Shaping a minibinder for a 5'-deoxynucleotidase

An arginine stands out among the leucines and prolines of this binding site, offering both a charged tip to pair with and a long stalk to lean against. It belongs to the target, a 5'-deoxynucleotidase from unclassified Planctomycetota, and its partner here is an 84-residue minibinder that meets it with two helices. Every structure and binding outcome below is computed, not measured.

The target sequence, possibly one domain of the protein: MNLPPEYHMRSDDDSPALAALLEMLALERLPRTGWLQAGLPQAESIAAHSHGVATLALTLGTQVEPPLDVDRVVTLCVAHDLPEARLGDLPRTAADLLPPGAKRSAEEAAGDALLEPFGPQSRARLEEYLIGETREARFARVCDRLQLALRLLAYARAGARGLGRFRRGVEGLDCSEFDVAREMRDEVVAAIVATGAFE

The starting binder: SSPAEEARIRAADEEFDRKFGALYDENYVTTHGLIYEGQRKKIQGDPGDAAEIEAEYPRNMRKAQDRLFAKLIALAKRVQRLRQ

This is the structural model for those sequences.
């Protein structure tokens, strides 16, 4: 990506590794699309979301049977939204209209470009998440879904209302493979219902 | 399907790839500009400037997001029509 000379965060003289790391700092300010579109004040950043996802892996992941490689799950969670430093958080409605595979191809290309200076290991973890076939990747994806529900509950308890647009999506979150996640999802959904925020 | 139909589909997919990339490049410049120039102005400006920048940031980011998504949707629909 060529940026105008006036773009002061990065310099043409920066090493590729430095440039990539500076670019990733944008995740701290880029907002989660769904919250921004819902008009919620101080919409959660992608970085805040990713940290929350990793925290779920670090905690609930220890309760999964048979045991997961929890360190690997945490790594997948930290890596999973790195491509969004370039792409932003694409909402499902727009993603559903794209040609098949276009979103994943874009995520792979962005991740490859961002992580190329650091060798294959970080890229391999991002790819593992995007493919989603290992137990660790599947659990990381469940943590991603569950973090959305958890954040929604936090907004609801802070007084947010008119959140019915999220109800079907949250109630339908697929956590069934992992009992601890399913049980937590059910508890979170019941708590949101109790606030009245879906009405 | 005919060679002519296959060529049409390939041309539509090539148009999607090119325009998709250009839309993301444009949005990257806009959104990263909001982040980085905003950071610079907050550091170099007075407290009133900082408060104004923070107040405007969600609205300006929402505008960039809406613009990108509207253009992506229009592009997807155009390519779908061209492939038919």
């Amino acid at each position: 990506m060529n940026l105008p000379p006036e773009y002061h965060m990065r310099s043409d003289d920066d090493s590729p590794a430095l440039a990539a790391l500076l670019e990733m700092l944008a995740l701290e300010r880029l907002p989660r699309t769904g919250w921004l579109q819902a008009g919620l004040p101080q919409a959660e950043s992608i970085a805040a979301h990713s940290h929350g996802v990793a925290t779920l892996a670090l905690t609930l992941g220890t309760q999964v049977e048979p045991p997961l490689d929890v360190d690997r799950v945490v790594t997948l969670c930290v890596a999973h939204d790195l491509p969004e430093a370039r792409l932003g958080d694409l909402p499902r409605t727009a993603a559903d209209l794209l040609p098949p595979g276009a979103k994943r191809s874009a995520e792979e290309a962005a991740g490859d470009a961002l992580l190329e200076p650091f060798g294959p290991q970080s890229r391999a973890r991002l790819e593992e998440y995007l493919i989603g076939e290992t137990r660790e990747a599947r659990f990381a994806r469940v943590c991603d879904r569950l973090q959305l529900a958890l954040r929604l509950l936090a907004y609801a308890r802070a007084g947010a209302r008119g959140l019915g647009r999220f109800r079907r999506g949250v109630e339908g979150l697929d956590c069934s493979e992992f009992d601890v996640a399913r049980e937590m999802r059910d508890e979170v959904v019941a708590a949101i219902v109790a606030t009245g925020a879906f009405e | 399907s005919s060679p002519a139909e296959e060529a049409r589909i390939r041309a539509a997919d090539e148009e999607f790839d090119r325009k998709f990339g250009a839309l993301y490049d444009e949005n990257y410049v806009t959104t990263h500009g909001l982040i980085y120039e905003g950071q610079r102005k907050k550091i170099q400006g007075d407290p009133g400037d900082a408060a104004e920048i923070e107040a405007e940031y969600p609205r300006n980011m929402r505008k960039a997001q809406d613009r990108l998504f509207a253009k992506l949707i229009a592009l997807a629909k155009r390519v779908q029509r061209l492939r038919q």

Each mutant is made from the incumbent, the best design so far, and its mutations carry forward only if it takes over.

The first mutation, p.Tyr24Leu, replaces a tyrosine on the binder's first helix that rests against target Leu87. Predicted affinity rises, making this the incumbent. Leucine keeps the Leu87 contact, while binder Phe20 reaches target Ala102 and binder Tyr36 hydrogen-bonds to the backbone of target His8. A smaller hydrophobic side chain may let the helix settle better.

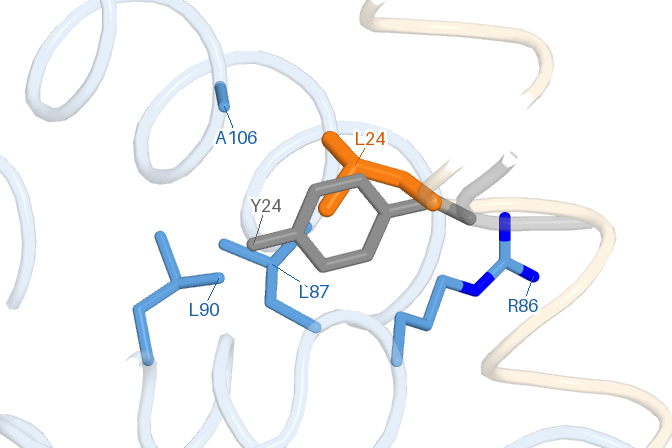
Binder p.Tyr24Leu near target Arg86, Leu87 and Leu90, with the old side chain gray, the new one orange and target residues blue. Throughout, dashed lines are the polar contacts of just the one model drawn; a bond that most other predictions lack is treated as absent in the text.

Farther along that helix, p.Ile35Tyr and p.Tyr36Val come together. Ile35 lies against target Ala26, Arg29 and Leu30, and Tyr36 against target Tyr7 and His8. Predicted affinity falls sharply. The mutant cannot be placed reliably on the target, so any explanation is tentative: a ring may crowd position 35, or valine may be too short at 36.

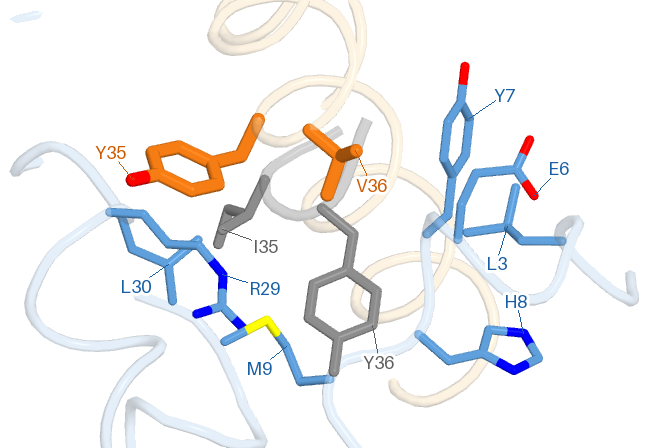
Binder p.Ile35Tyr and p.Tyr36Val with target Tyr7, His8, Arg29 and Leu30.

On the second helix, p.Arg62Asn and p.Gln65Asn shorten two polar side chains. Arg62 touches target Leu36 and Gln37, hydrogen-bonding to the Leu36 backbone, and Gln65 meets target Thr33. Predicted affinity hardly moves. Asn62 still touches Leu36 and Asn65 only grazes the target, suggesting that the lost contacts contribute little on balance.

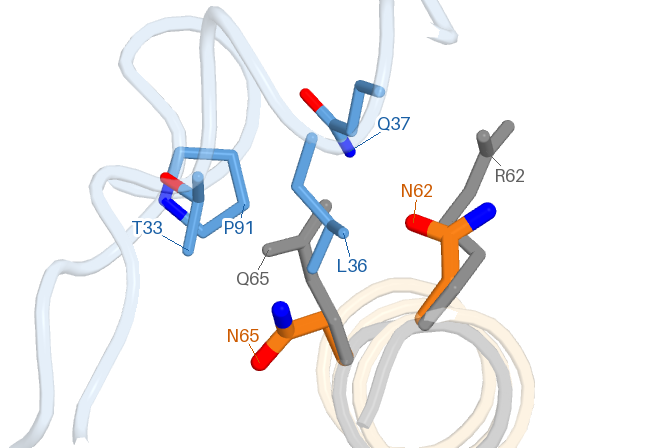
Binder p.Arg62Asn and p.Gln65Asn beside target Thr33, Leu36 and Gln37.

The next mutant pairs p.Gln65Val, at that Thr33 contact, with p.Val79His, where the valine has no lasting partner. Predicted affinity rises, and both mutations join the incumbent. Val65 nestles against target Thr33, Leu36 and Gln37, and His79 reaches target Pro99. Binder Asp66 also gains a hydrogen bond to Gln37, and binder Ile73 meets target Ala94. Broader packing is a plausible cause, though either mutation could be responsible.

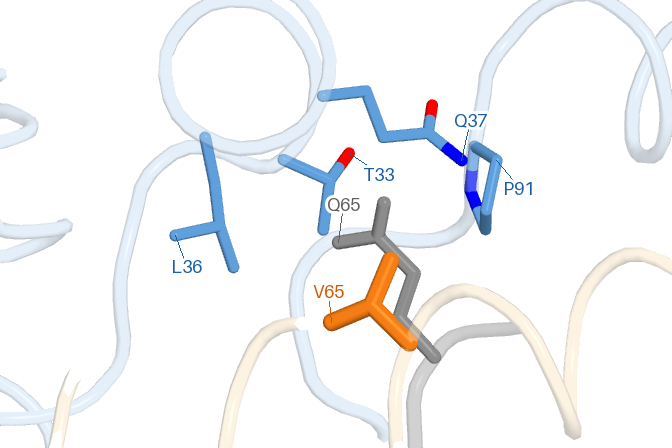
Binder p.Gln65Val among target Thr33, Leu36, Gln37 and Pro91.

With p.Phe69Ile, the binder gives up a ring that covers target Pro91, Thr93 and Ala94. The result is much the same predicted affinity. Isoleucine retains only Pro91, so the ring's wider reach seems dispensable.

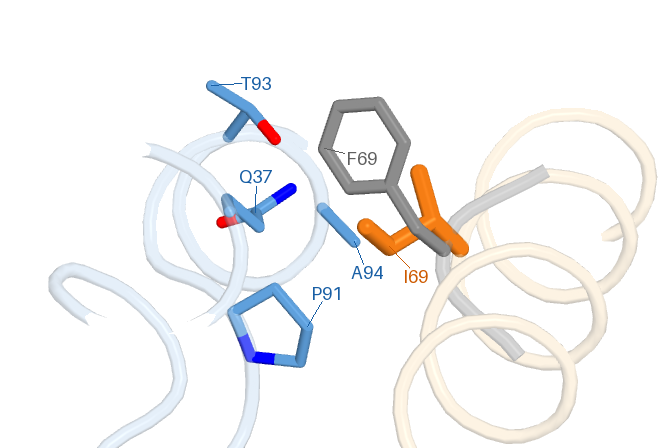
Binder p.Phe69Ile facing target Pro91, Thr93 and Ala94.

The mutation p.Lys42Arg alters a lysine close to target Arg29, the site's prominent arginine. Predicted affinity holds steady. The new side chain is also positive and also near Arg29, so any repulsion presumably persists.

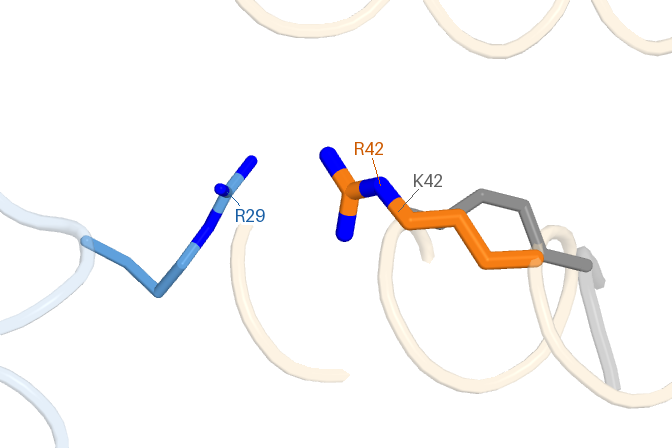
Binder p.Lys42Arg next to target Arg29.

Near the binder's C-terminus, p.Ala76Pro and p.Gln80Val replace an alanine that sits against target Leu97 and a glutamine that just brushes it. Here predicted affinity falls. Neither new residue holds a contact, and binder His79 loses target Pro99. Proline lacks the backbone hydrogen a helix relies on and may distort this stretch, although its effect is not separated from the valine's.

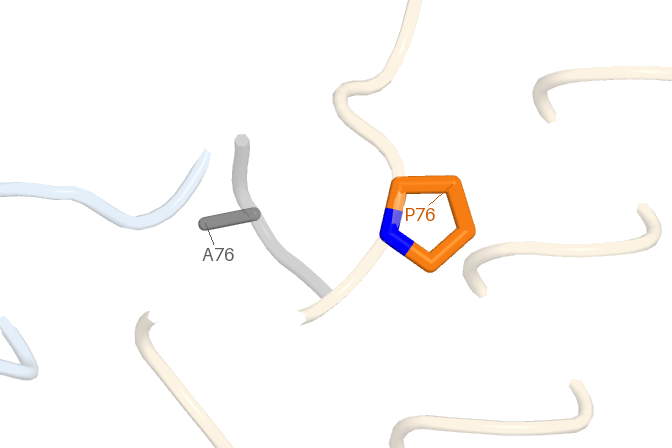
Binder p.Ala76Pro, with the old binder laid onto the new pose and no target residue close enough to draw.

In p.Arg62Met, methionine replaces the arginine, which now touches target Leu36 and Gln37 and hydrogen-bonds to their backbones. Predicted affinity is essentially unchanged. Methionine lies against both residues without those bonds, hinting that nonpolar contact serves about as well here.

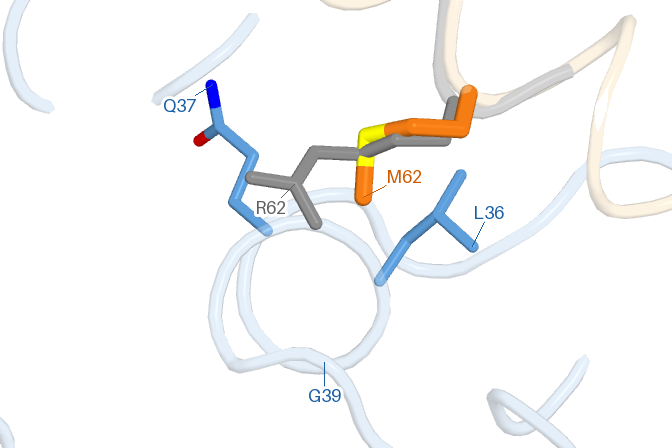
Binder p.Arg62Met with target Leu36, Gln37 and Gly39.

Two phenylalanines enter the first helix through p.Leu24Phe and p.Tyr28Phe. Leu24 touches target Leu87, while Tyr28 sits among target Met1, Leu3, Glu23 and Arg86 and hydrogen-bonds to Glu23. A fall in predicted affinity follows. Both rings keep those neighbors, but the bond to Glu23 disappears. The missing hydroxyl could explain it, as could the return of an aromatic ring to position 24, where tyrosine also trails leucine.

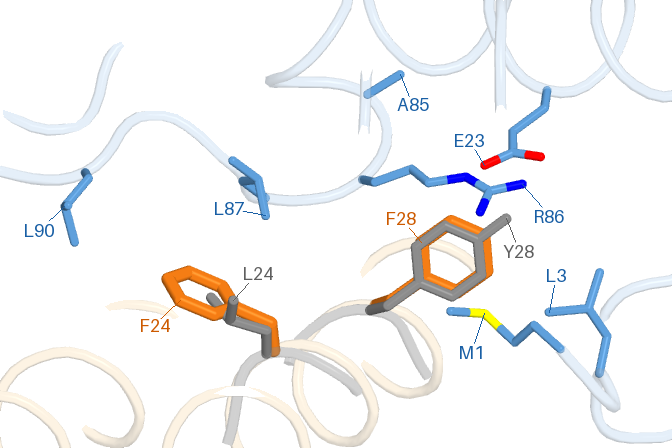
Binder p.Leu24Phe and p.Tyr28Phe near target Leu3, Glu23, Arg86 and Leu87.

Another mutant combines p.Arg40Lys, at a position with no regular target contact, and p.Asp66Tyr, at the aspartate bonded to target Gln37. Predicted affinity stays level. Tyr66 leans on Gln37 while binder Arg62 and Val65 lose touch with it, so one contact may simply be standing in for others.

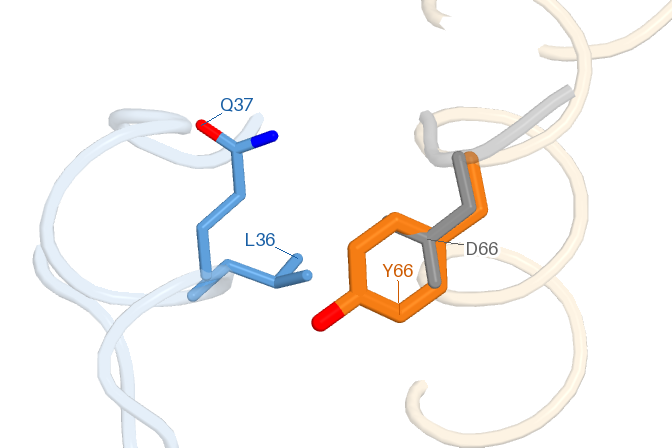
Binder p.Asp66Tyr beside target Leu36 and Gln37.

The mutations p.Phe16Ala and p.Phe20Pro exchange neighboring rings on the first helix. Phe16 covers target Leu98, Pro99 and Ala102, and Phe20 covers Leu98, Ala102 and Ala106. Predicted affinity falls steeply, and no trustworthy model of the complex emerges. Lost hydrophobic burial and a proline within the helix could both contribute.

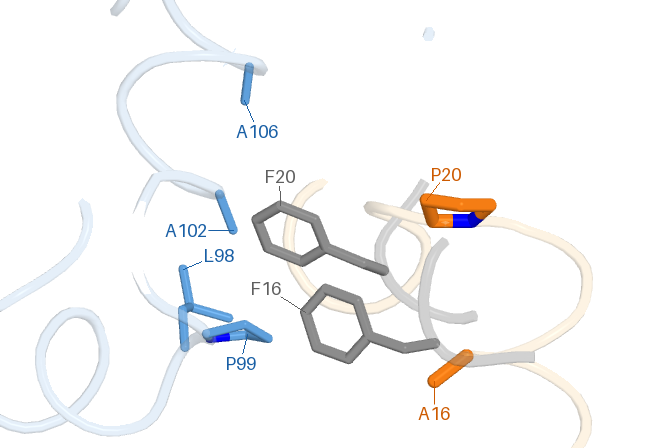
Binder p.Phe16Ala and p.Phe20Pro with target Leu98, Pro99, Ala102 and Ala106.

Next, p.Asp25Val changes a residue touching target Met1, and p.Arg62Lys changes the arginine bonded to target Leu36 and Gln37. Little happens to predicted affinity. Val25 has no stable partner and Lys62 merely rests on Leu36, again suggesting that the arginine's hydrogen bonds are optional.

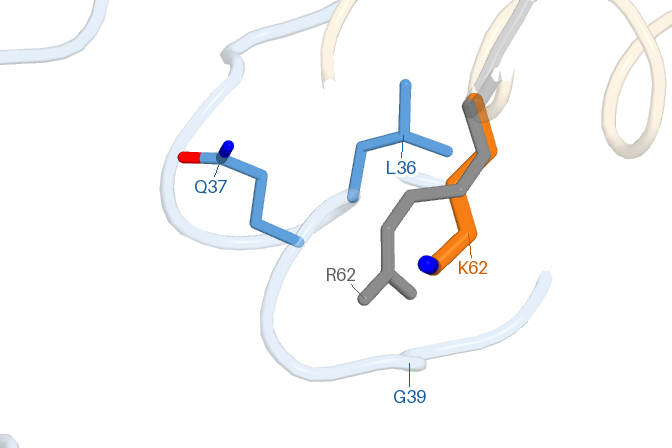
Binder p.Arg62Lys near target Leu36, Gln37 and Gly39.

On its own, p.Phe20Arg replaces the ring lying on target Leu98, Ala102 and Ala106. Predicted affinity falls a long way. Arginine only skims Ala102, probably because this nonpolar patch offers nothing to compensate for burying a charge.

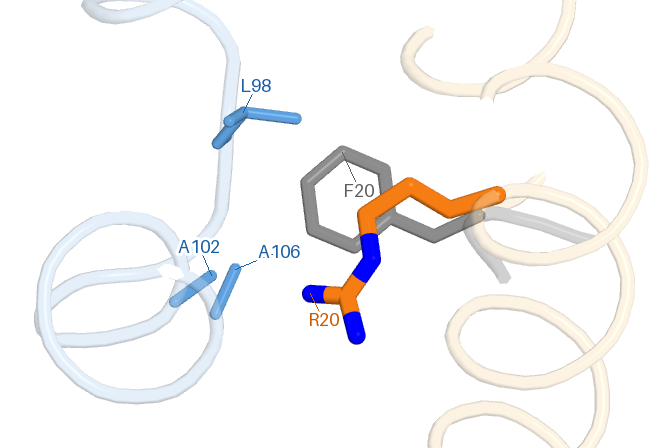
Binder p.Phe20Arg facing target Leu98, Ala102 and Ala106.

The pair p.Arg40Gln and p.Gln80Phe swaps an arginine without a steady partner and the glutamine at the edge of target Leu97. There is no appreciable shift in predicted affinity. Neither replacement engages the target consistently, as might be expected of peripheral positions.

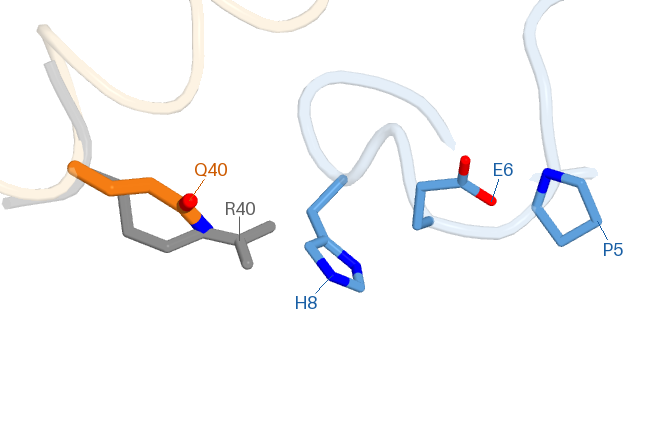
Binder p.Arg40Gln with target Pro5, Glu6 and His8.

In the second helix, p.Pro58Tyr replaces a proline that scarcely reaches target Leu36, and p.Phe69Asp replaces the ring over target Pro91, Thr93 and Ala94. Predicted affinity rises, and this mutant becomes the incumbent. Tyr58 meets target Gln42. Asp69 keeps Pro91 and hydrogen-bonds to target Gln37 and the Ala94 backbone. The gain could come from the tyrosine's packing, the removal of a helical proline or the new polar bonds.

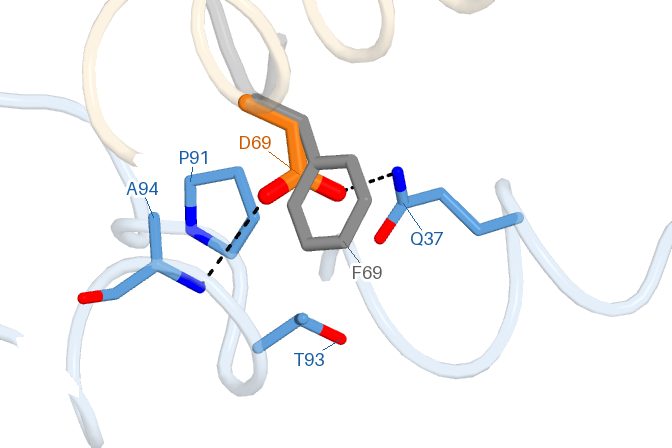
Binder p.Phe69Asp among target Gln37, Pro91, Thr93 and Ala94.

The mutation p.Asp69Ser then shortens the aspartate bonded to Gln37 and Ala94. Predicted affinity remains about where it was, so aspartate stays. Serine touches Pro91 without either bond, which suggests the preceding gain does not depend on them and points indirectly toward position 58.

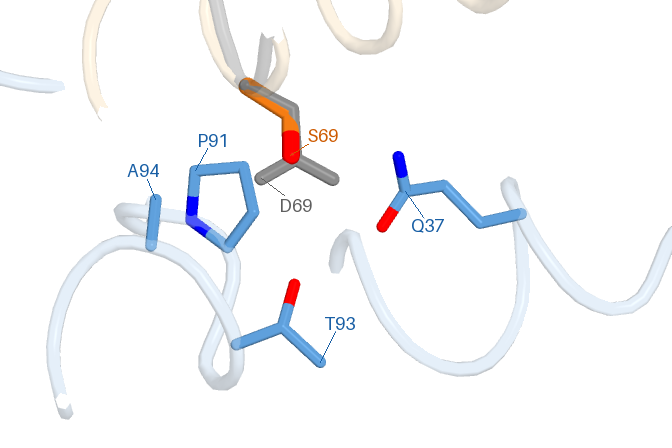
Binder p.Asp69Ser among target Gln37, Pro91, Thr93 and Ala94.

The best design overall carries p.Tyr24Leu, p.Pro58Tyr, p.Gln65Val, p.Phe69Asp and p.Val79His. Its interface is confidently modelled, and its predicted affinity is far above the starting binder's.

Its sequence: SSPAEEARIRAADEEFDRKFGALLDENYVTTHGLIYEGQRKKIQGDPGDAAEIEAEYYRNMRKAVDRLDAKLIALAKRHQRLRQ

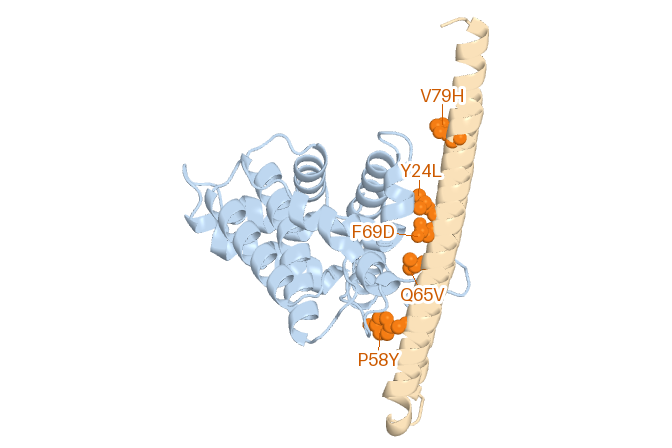
The whole final complex, with the target pale blue, the binder pale orange and side chains that differ from the start as orange spheres.

For this target, the predictions favor a first helix rich in hydrophobic contacts. The clearest case is binder Phe20, which joins Phe16 on the patch around target Leu98 and Ala102, and leucine is preferred to tyrosine at binder position 24. Paired mutations also support keeping Tyr28, with its hydroxyl for target Glu23, and Ile35 and Tyr36, against target Arg29 and the N-terminal loop respectively.

On the second helix, the favored combination puts compact Val65 against target Thr33 and Leu36, Tyr58 by target Gln42, small Ala76 on target Leu97 and His79 by target Pro99, though none is tested alone. Binder positions 62 and 69 accept varied side chains, and position 40 appears permissive too. The predictions argue against a positive charge at position 20, against trading the shapes at 35 and 36, and against proline within either helix, since both mutants that introduce one lose predicted affinity.